Biochemist: What is the target, and what are we starting from? I have a nanobody as the binder, both chains numbered sequentially from their first residue.
Target: MEEYKLSKPIEFDGKKIESLSLNLEGLSGTDIMLCEQEFRDRCRPGEIVELIEVNKLFLSILAARAAKVPFDVLGALSAKDFCRITVEVQAFLAP
Starting nanobody: QVQLQESGGGLVQAGDSLRLSCAASGRWELILEVGWFRQAPGKEREFVAASMALEFYADSVKGRFTISRNNAKNTVYLQMNSLKPEDTAVYYCVASHGTDFFPRPRNYDKFYWGQGTQVTVSS

The predicted pose of the binder on its target:
Amino acid sequence: MEEYKLSKPIEFDGKKIESLSLNLEGLSGTDIMLCEQEFRDRCRPGEIVELIEVNKLFLSILAARAAKVPFDVLGALSAKDFCRITVEVQAFLAP
Amino acid sequence: QVQLQESGGGLVQAGDSLRLSCAASGRWELILEVGWFRQAPGKEREFVAASMALEFYADSVKGRFTISRNNAKNTVYLQMNSLKPEDTAVYYCVASHGTDFFPRPRNYDKFYWGQGTQVTVSS
């Protein structure tokens, strides 16, 4: 389990979050498929995304699952932390 | 896939406590988020509590209700203290594969729901 310390801690629902514990290695193929379904639910009807594995929305859904936090926590992160976390998730998916 | 069954509801007086239980069966290992919703007569279903790595509560129950879970027994609990007449509702145990339960559910059809248990708080 990899712990990512936020460069800018946030407050979410009255809770101070200073780090996220990303358990990417614990994700199964089923976890990935469930994240894709959640991604599709957020897309506009008929929207085509050809490379979801580099899509920031998809990567942030995966990050939320790996950290076991509500998705909206990812949107509350600083841009720097959001981009660093989604790059970490993208790198995990790359061969 | 996942089946949920609530218990522990009943009729109590204002100020009393109740503990609701929710037994789960099926593919529990795929469930990420568990929680409770309630529906008062003539009202829409509303969020009460959710549990993932952290616990989250509706403002109306913060400090009075506590969600917990026992993963070894596939059971979710809602401890309800300092009950008020406005807490009267059918309480539903809810489970989801996703991360979109709190603060606002995006699609109720994606959730697994119990049958509900009635909680009635008399003044």

Structural biologist: The target is a phage tail assembly protein from an unclassified Paenibacillus, possibly just one domain of it. Every structure and outcome we discuss is computed, resting on a structure prediction model's view of the interface, with no experiment behind it.

Biochemist: Where does the nanobody sit?

Structural biologist: On a mixed surface. The target offers greasy Phe12, Leu34, Ala64, Phe71 and Pro70, acidic Asp13, Glu38 and Asp41, and basic Lys15, Arg42, Arg65 and Lys68. In the starting model, the binder's CDR1 and CDR2 cover the Lys68 to Pro70 loop and neighbouring residues, while CDR3 runs along the helices and reaches Phe12. That start is our first reference.

Biochemist: The first candidate carries L32D, H97Y and D100R. Is it predicted to be a stronger binder than the reference?

Structural biologist: No, much weaker. In the reference, the binder's Leu32 packs on the target's Arg65 and Lys68, His97 packs on Leu34, and Asp100 sits near like-charged Glu38. The new charges look complementary on paper, but the variant has no reliable predicted placement, so its contacts can't be read. With three mutations together, none can be singled out.

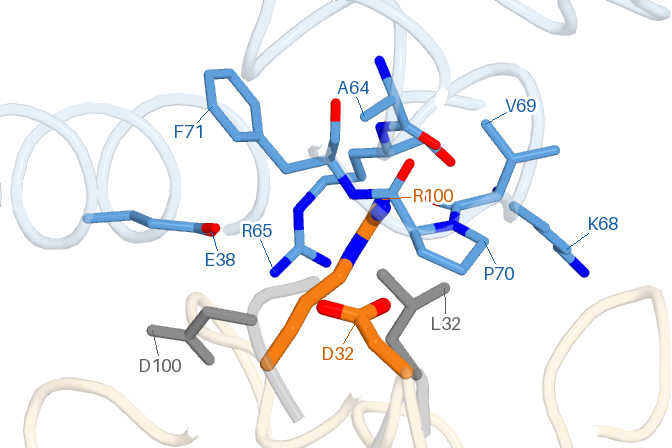
L32D and D100R laid onto the earlier design's pose, near the target's Glu38, Arg65 and Lys68; old side chains are gray, new ones orange and target residues blue. Here and below, any dashes link polar atoms that lie close in one sampled model; the description keeps to bonds found in a majority of the models.

Biochemist: Back to the reference, then, with F56M alone. Is predicted binding to the target diminished?

Structural biologist: Yes, diminished. Phe56, in CDR2, packs on the target's Phe12, Asp13, Lys15 and Pro70. Methionine is also greasy but has no aromatic ring, and that ring is probably what this patch favors. The model doesn't settle on a pose for the variant, so the replacement contacts stay unknown.

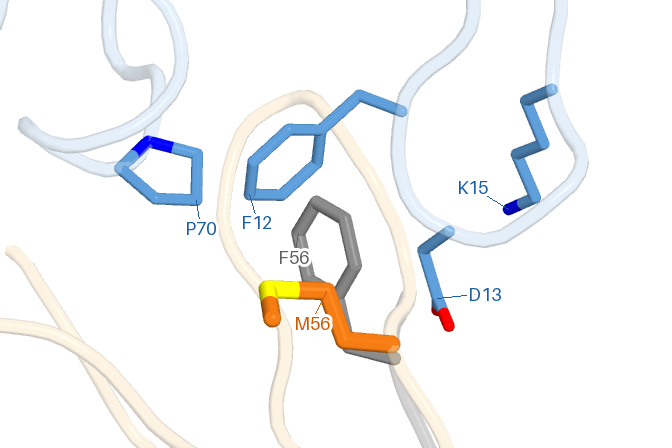
F56M beside the target's Phe12, Asp13, Lys15 and Pro70.

Biochemist: Next come L32I, F56R and F102T together. Would this candidate be expected to outcompete the reference for the target?

Structural biologist: No, it would plausibly lose by a wide margin. Phe56 and Phe102 both pack on the target's Phe12 and Asp13 in the reference, and Leu32 covers Arg65 and Lys68. Replacing two aromatic rings with polar side chains likely costs greasy contact, though the mutations can't be separated and the new pose is uncertain.

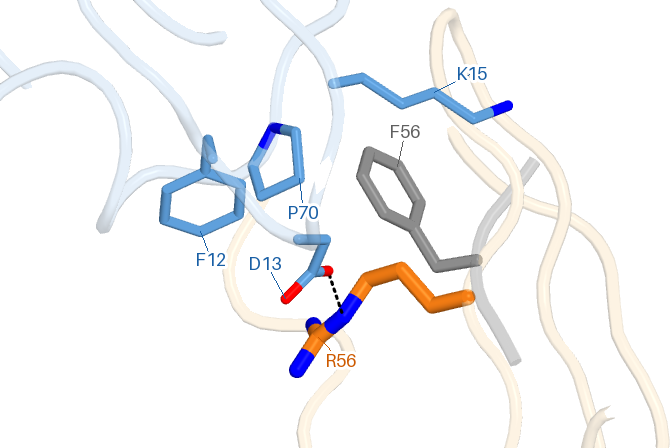
F56R beside the target's Phe12, Asp13, Lys15 and Pro70.

Biochemist: Now G98S, a single mutation in CDR3. Should it be avoided?

Structural biologist: No, it gives a large predicted boost, and this variant becomes the reference. Ser98 itself only grazes the target's Glu38. The changes are around it: the binder's Thr99 now packs on Glu38, and Phe101 on Phe12 and Asp13, while Lys62 loses its salt bridge with Asp13. Serine is less flexible than glycine, so it may steady the loop, but the contacts don't prove that.

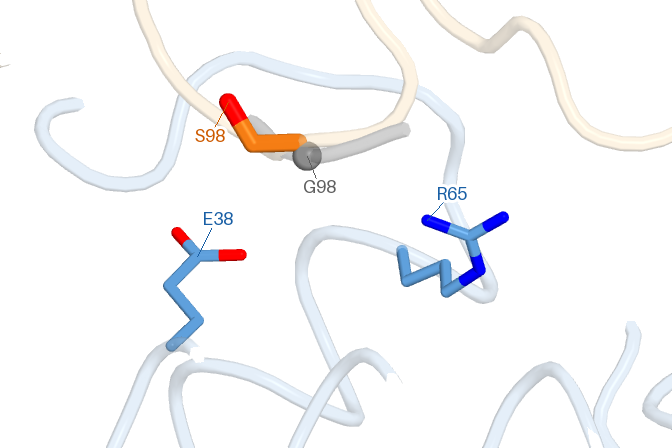
G98S beside the target's Glu38 and Arg65.

Biochemist: On that new reference, take L54Y, S98G and P105A. Is the combination a stronger binder by prediction?

Structural biologist: No, equivalent. Tyr54 packs on the target's Ile17 and Val69, where Leu54 packed on Lys15 and Ile17. Residue 105 has no steady target contact either way. Glycine's return at 98 brings no net loss here; perhaps another mutation compensates, but the set can't tell us.

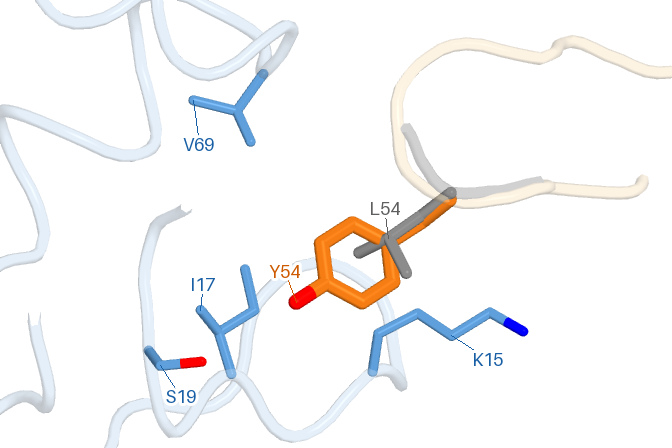
L54Y beside the target's Lys15, Ile17, Ser19 and Val69.

Biochemist: S98Q, then, on its own. Is binding diminished in the model?

Structural biologist: Yes, severely. Gln98 gains local contacts, packing on the target's Glu38 and hydrogen bonding to Asp41. Yet the binder's Thr99 stops packing on Glu38, and Phe101 loses Phe12 and Asp13. The longer side chain probably disturbs its neighbours more than its own contacts repay.

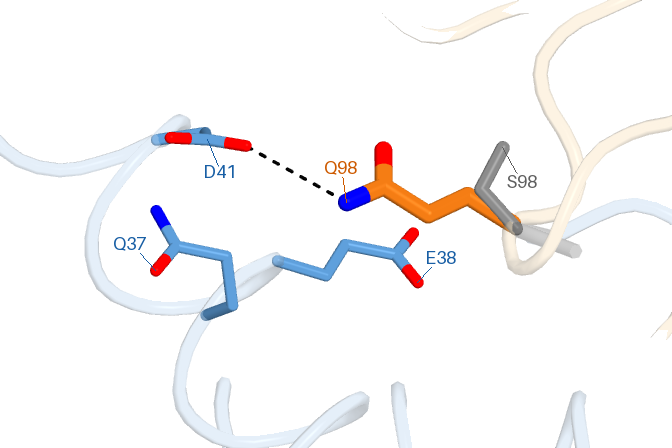
S98Q beside the target's Gln37, Glu38 and Asp41.

Biochemist: What about L30S, L54P and D100Y? Would that trio plausibly outcompete the reference?

Structural biologist: No, the prediction has it losing badly. The reference's Leu30 packs on the target's Thr30 and Leu34, and its backbone hydrogen bonds to Arg65. Leu54 covers Lys15 and Ile17. Serine and proline offer less greasy surface at those two positions, which may contribute, but the variant's pose is unclear and the blame can't be divided.

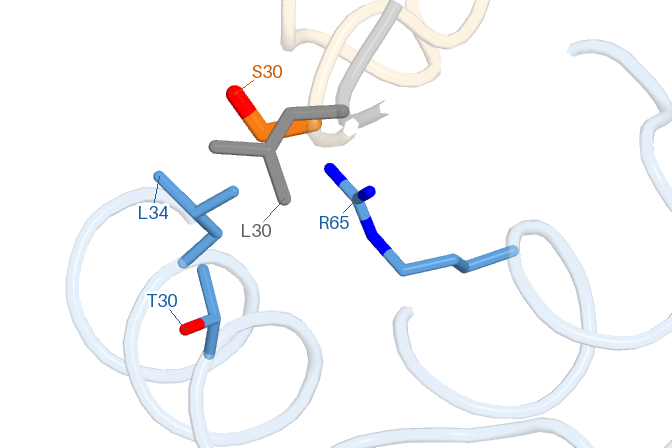
L30S beside the target's Thr30, Leu34 and Arg65.

Biochemist: T99V is a small change in shape. Should it be avoided?

Structural biologist: Yes, predicted binding drops sharply. Thr99 makes backbone hydrogen bonds with the target's Glu38 and Phe71, and both survive. What goes is the side chain's hydrogen bond to Glu38, because valine has no hydroxyl. That loss is the likeliest reason, though Phe101 also leaves Phe12 and Asp13, and Arg104 loses its salt bridge with Asp13.

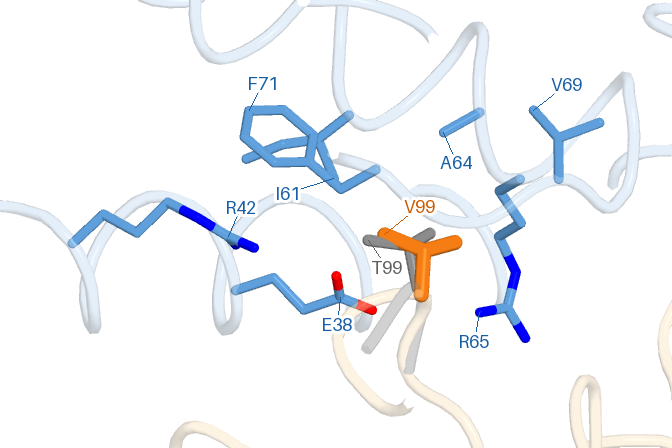
T99V beside the target's Glu38, Ala64, Arg65 and Phe71.

Biochemist: Position 99 again, now as T99Y with L32D and N107H. Is this candidate a stronger binder than the reference, as modelled?

Structural biologist: No, far weaker. Thr99 fits among the target's Glu38, Ala64, Arg65 and Phe71, and a tyrosine there is much bulkier, so crowding is plausible. Leu32's packing on Arg65 and Lys68 is also at stake, while Asn107 only brushes Asp41. No dependable pose emerges, and the three effects stay tangled.

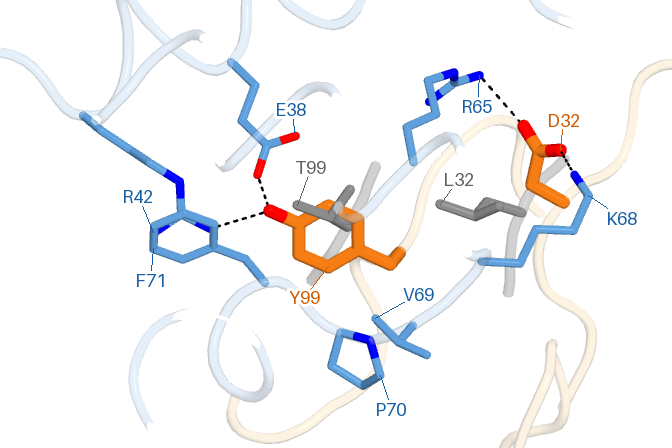
L32D and T99Y beside the target's Glu38, Arg65, Lys68 and Phe71.

Biochemist: Try L30I, F56N and F101G. Is binding to the target predicted to diminish?

Structural biologist: Yes, diminished. Ile30 keeps its packing on the target's Leu34 and its backbone hydrogen bond to Arg65, but loses Thr30. Asn56 hardly meets Asp13, and Gly101 hardly meets Pro70, whereas both phenylalanines packed on Phe12 and Asp13. Losing two aromatic rings probably outweighs a new salt bridge between the binder's Asp100 and Arg42.

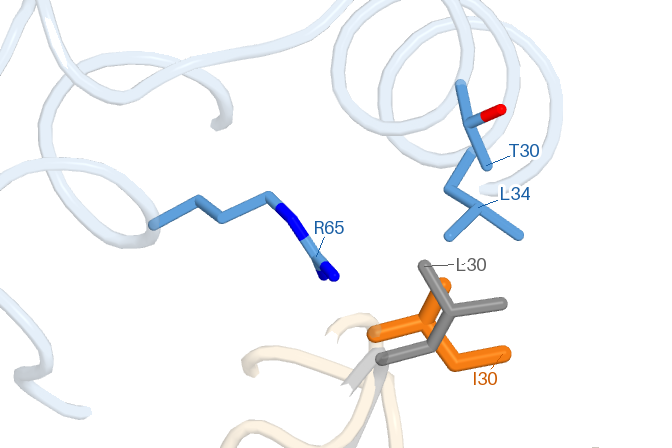
L30I beside the target's Thr30, Leu34 and Arg65.

Biochemist: Then S98A, F101M and R106Y. Would this one be expected to outcompete the reference?

Structural biologist: No, it would plausibly lose heavily. Tyr106 looks useful locally: it packs on the target's Asp41 and Arg42, hydrogen bonds to Asp41's backbone, and removes a like charge near Arg42. But Met101 finds no steady contact where Phe101 packed on Phe12, Asp13 and Pro70. Losing that ring may matter most, though the mutations aren't isolated.

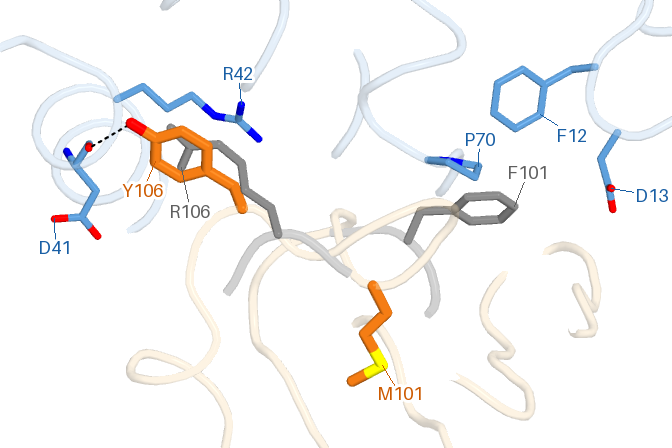
F101M and R106Y beside the target's Phe12, Asp13, Asp41, Arg42 and Pro70.

Biochemist: Should the set A53Y, T99Q and F101L be avoided?

Structural biologist: Yes, the model shows a large drop. In the reference, Ala53 lies against the target's Lys68, Thr99 bonds to Glu38 and Phe71, and Phe101 packs on Phe12, Asp13 and Pro70. Two of the replacements are bulkier and the third gives up a ring, so a poorer fit is plausible. The pose is too uncertain to say which matters.

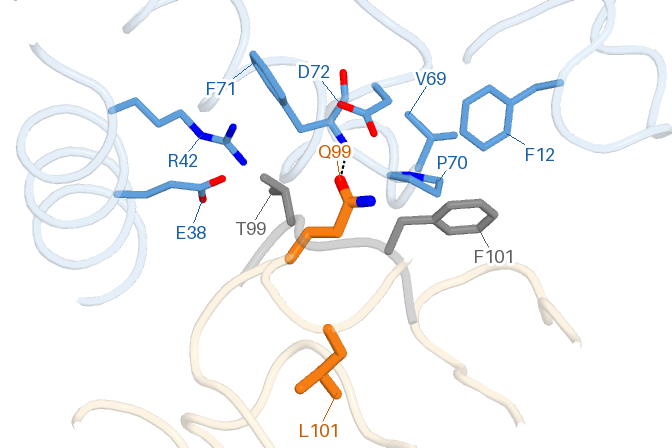
T99Q and F101L beside the target's Phe12, Glu38, Pro70 and Phe71.

Biochemist: Now L54Y, H97D and F101Y. Is this candidate a stronger binder than the reference in the predictions?

Structural biologist: Yes, stronger, and it becomes the new reference. Tyr54 keeps the target's Lys15 and Ile17 and adds Val69. Asp97 keeps His97's packing on Leu34 and backbone hydrogen bond to Arg65. Tyr101 retains the packing on Phe12, Asp13 and Pro70 and adds a hydrogen bond to Asp13. Those added contacts probably help, but their shares are unknown.

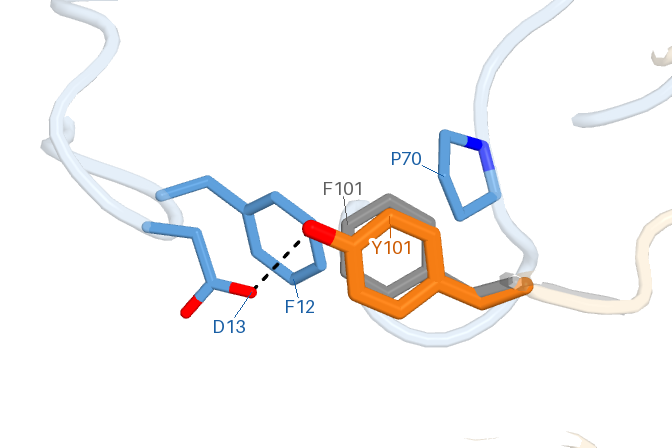
F101Y beside the target's Phe12, Asp13 and Pro70.

Biochemist: With that as the reference, consider P105A alone. Is predicted binding diminished?

Structural biologist: No, it is undiminished. Neither proline nor alanine at 105 has a steady target contact. Nearby charges do shuffle: the binder's Asp100 gains a salt bridge with Arg42, while Lys110 loses one with Asp41. These shifts may roughly cancel.

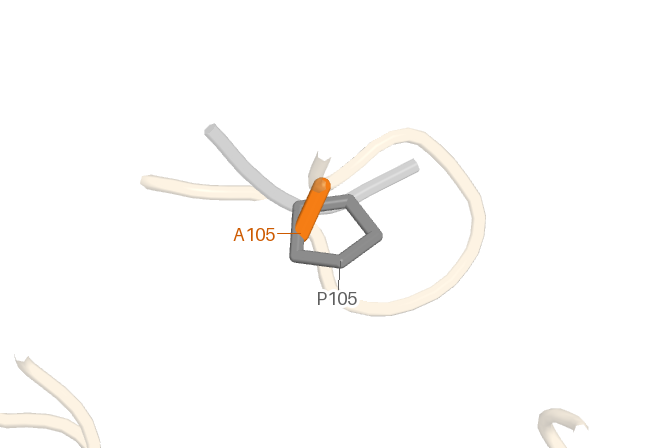
P105A, with no target residue close enough to be drawn.

Biochemist: And A53E? Would it outcompete the reference for the target?

Structural biologist: Plausibly not; the two look evenly matched by prediction. Glu53 keeps the backbone hydrogen bond with the target's Lys68 and still packs on it. The charges are opposite, but no salt bridge appears in the model, which may be why there is no gain.

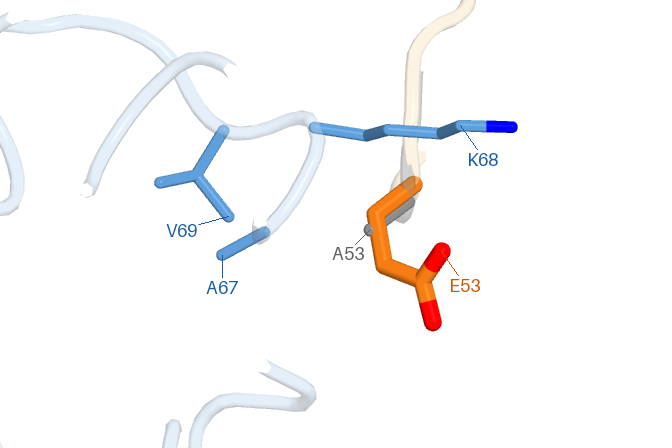
A53E beside the target's Ala67, Lys68 and Val69.

Biochemist: Should Y54W, D97P and D100E, taken together, be avoided?

Structural biologist: Yes, predicted binding drops. Trp54 adds packing on the target's Pro70 and Val73, and Glu100 forms a salt bridge with Arg42. Pro97, however, no longer packs on Leu34, though its backbone still bonds to Arg65. That loss may contribute, but the contacts don't really explain the result.

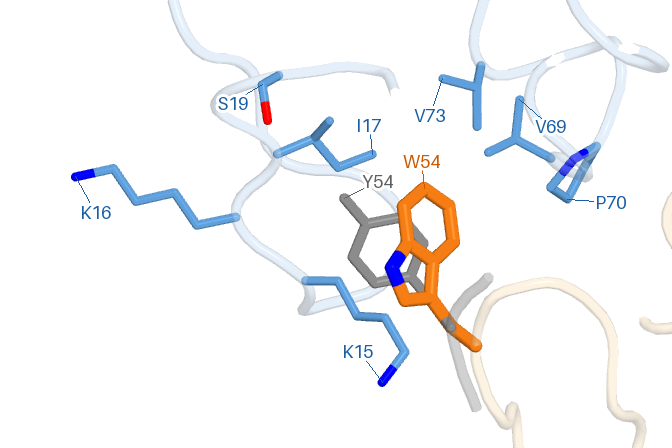
Y54W beside the target's Lys15, Ile17, Val69, Pro70 and Val73.

Biochemist: Position 98 once more, with S98L alone. Is it a stronger binder than the reference by prediction?

Structural biologist: No, weaker. Leu98 packs on the target's Glu38, where Ser98 only skims it and Arg65. A bulky, greasy side chain against an acidic one is probably a poor match, and the binder's Asp100 now also sits near Glu38 with the same charge.

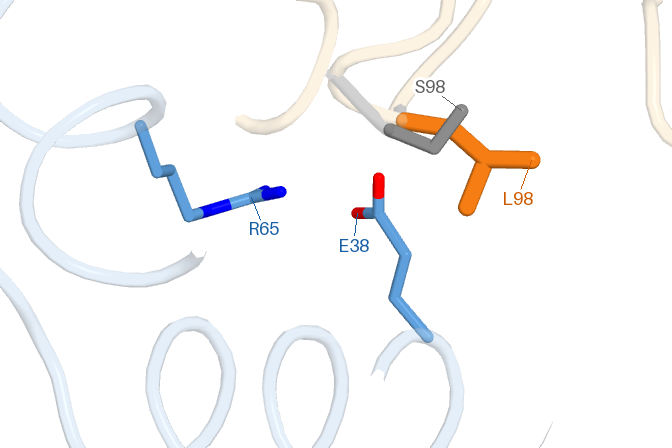
S98L beside the target's Glu38 and Arg65.

Biochemist: Y101L, also alone. Does the model show diminished binding to the target?

Structural biologist: Yes, strongly diminished. Tyr101 packs on the target's Phe12, Asp13 and Pro70 and hydrogen bonds to Asp13; Leu101 has no steady contact at all. Leucine lacks both ring and hydroxyl, which likely explains much of the loss. Farther off, Leu30 also loses Leu34 and its backbone bond to Arg65.

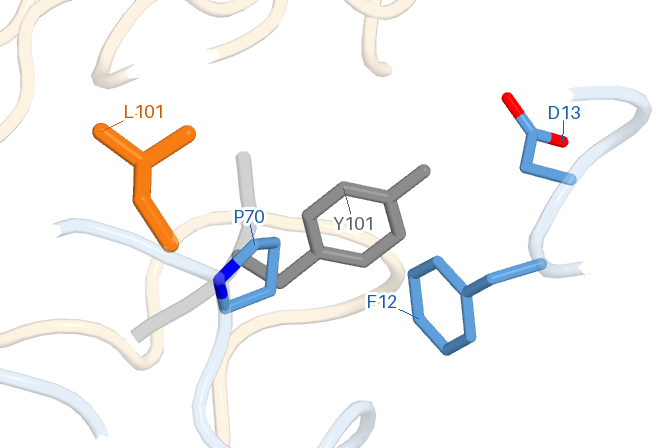
Y101L beside the target's Phe12, Asp13 and Pro70.

Biochemist: Finally for CDR3, S98H, Y101Q and K110N. Would this variant plausibly outcompete the reference?

Structural biologist: No, it would be expected to lose by a wide margin. His98 packs on the target's Glu38, but Gln101 keeps none of Tyr101's contacts, and Asn110 gives up Lys110's salt bridge with Asp41. Losing an aromatic anchor and a charge pair are both plausible causes, and they can't be separated here.

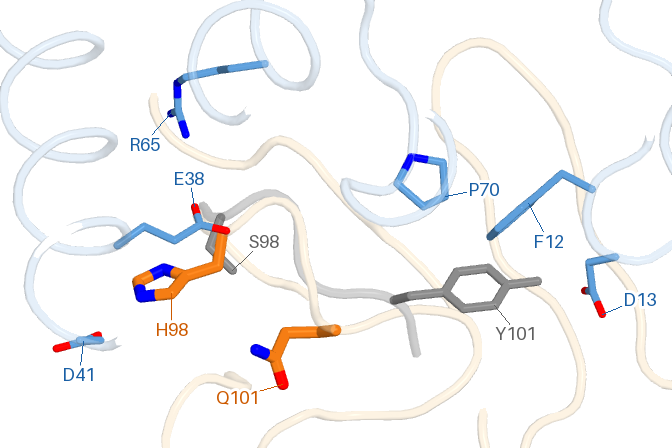
S98H and Y101Q beside the target's Phe12, Asp13, Glu38 and Pro70.

Biochemist: So which design stands as the overall best?

Structural biologist: The reference carrying L54Y, H97D, G98S and F101Y, predicted to bind far better than the start.
Best design: QVQLQESGGGLVQAGDSLRLSCAASGRWELILEVGWFRQAPGKEREFVAASMAYEFYADSVKGRFTISRNNAKNTVYLQMNSLKPEDTAVYYCVASDSTDYFPRPRNYDKFYWGQGTQVTVSS

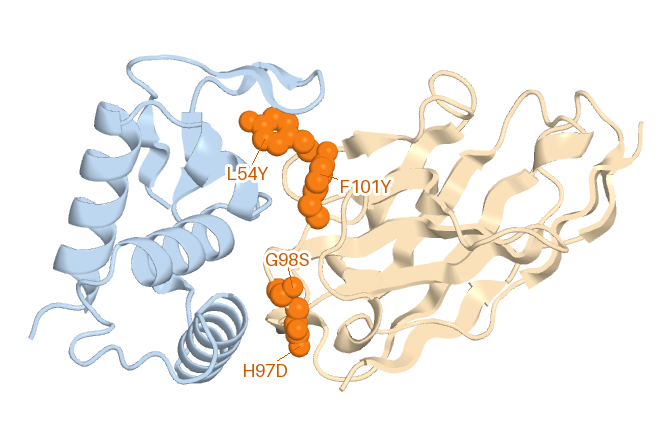
The whole final complex, target pale blue and binder pale orange, with the side chains that differ from the start as orange spheres.

Biochemist: What does this target want from a binder, then?

Structural biologist: The predictions favor an aromatic side chain at 101, against the target's Phe12, Asp13 and Pro70. Tyrosine can also bond to Asp13, and leucine alone costs a lot. Position 56 favors phenylalanine on the same patch; methionine alone is worse.

At 99, keep threonine: it is small and its hydroxyl reaches Glu38, which valine cannot do. At 98, serine is the safest choice. Glutamine and leucine each hurt alone, while glycine was far worse in one direct comparison yet cost nothing in a later combination.

Biochemist: And the rest?

Structural biologist: Greasy Leu30 suits Thr30 and Leu34, and Leu32 covers Arg65, though their replacements were only tried in combinations. Position 54 accepts leucine or tyrosine over Lys15 and Ile17. Position 97 appears to accept histidine or aspartate, with its backbone bonded to Arg65. Lys110 pairs with Asp41 and seems worth keeping, though that was never tested alone. Positions 53 and 105 look tolerant: glutamate and alanine, respectively, were neutral.

Above all, avoid trading the rings at 56 and 101 for non-aromatic side chains, or crowding 98 for the sake of one extra local contact.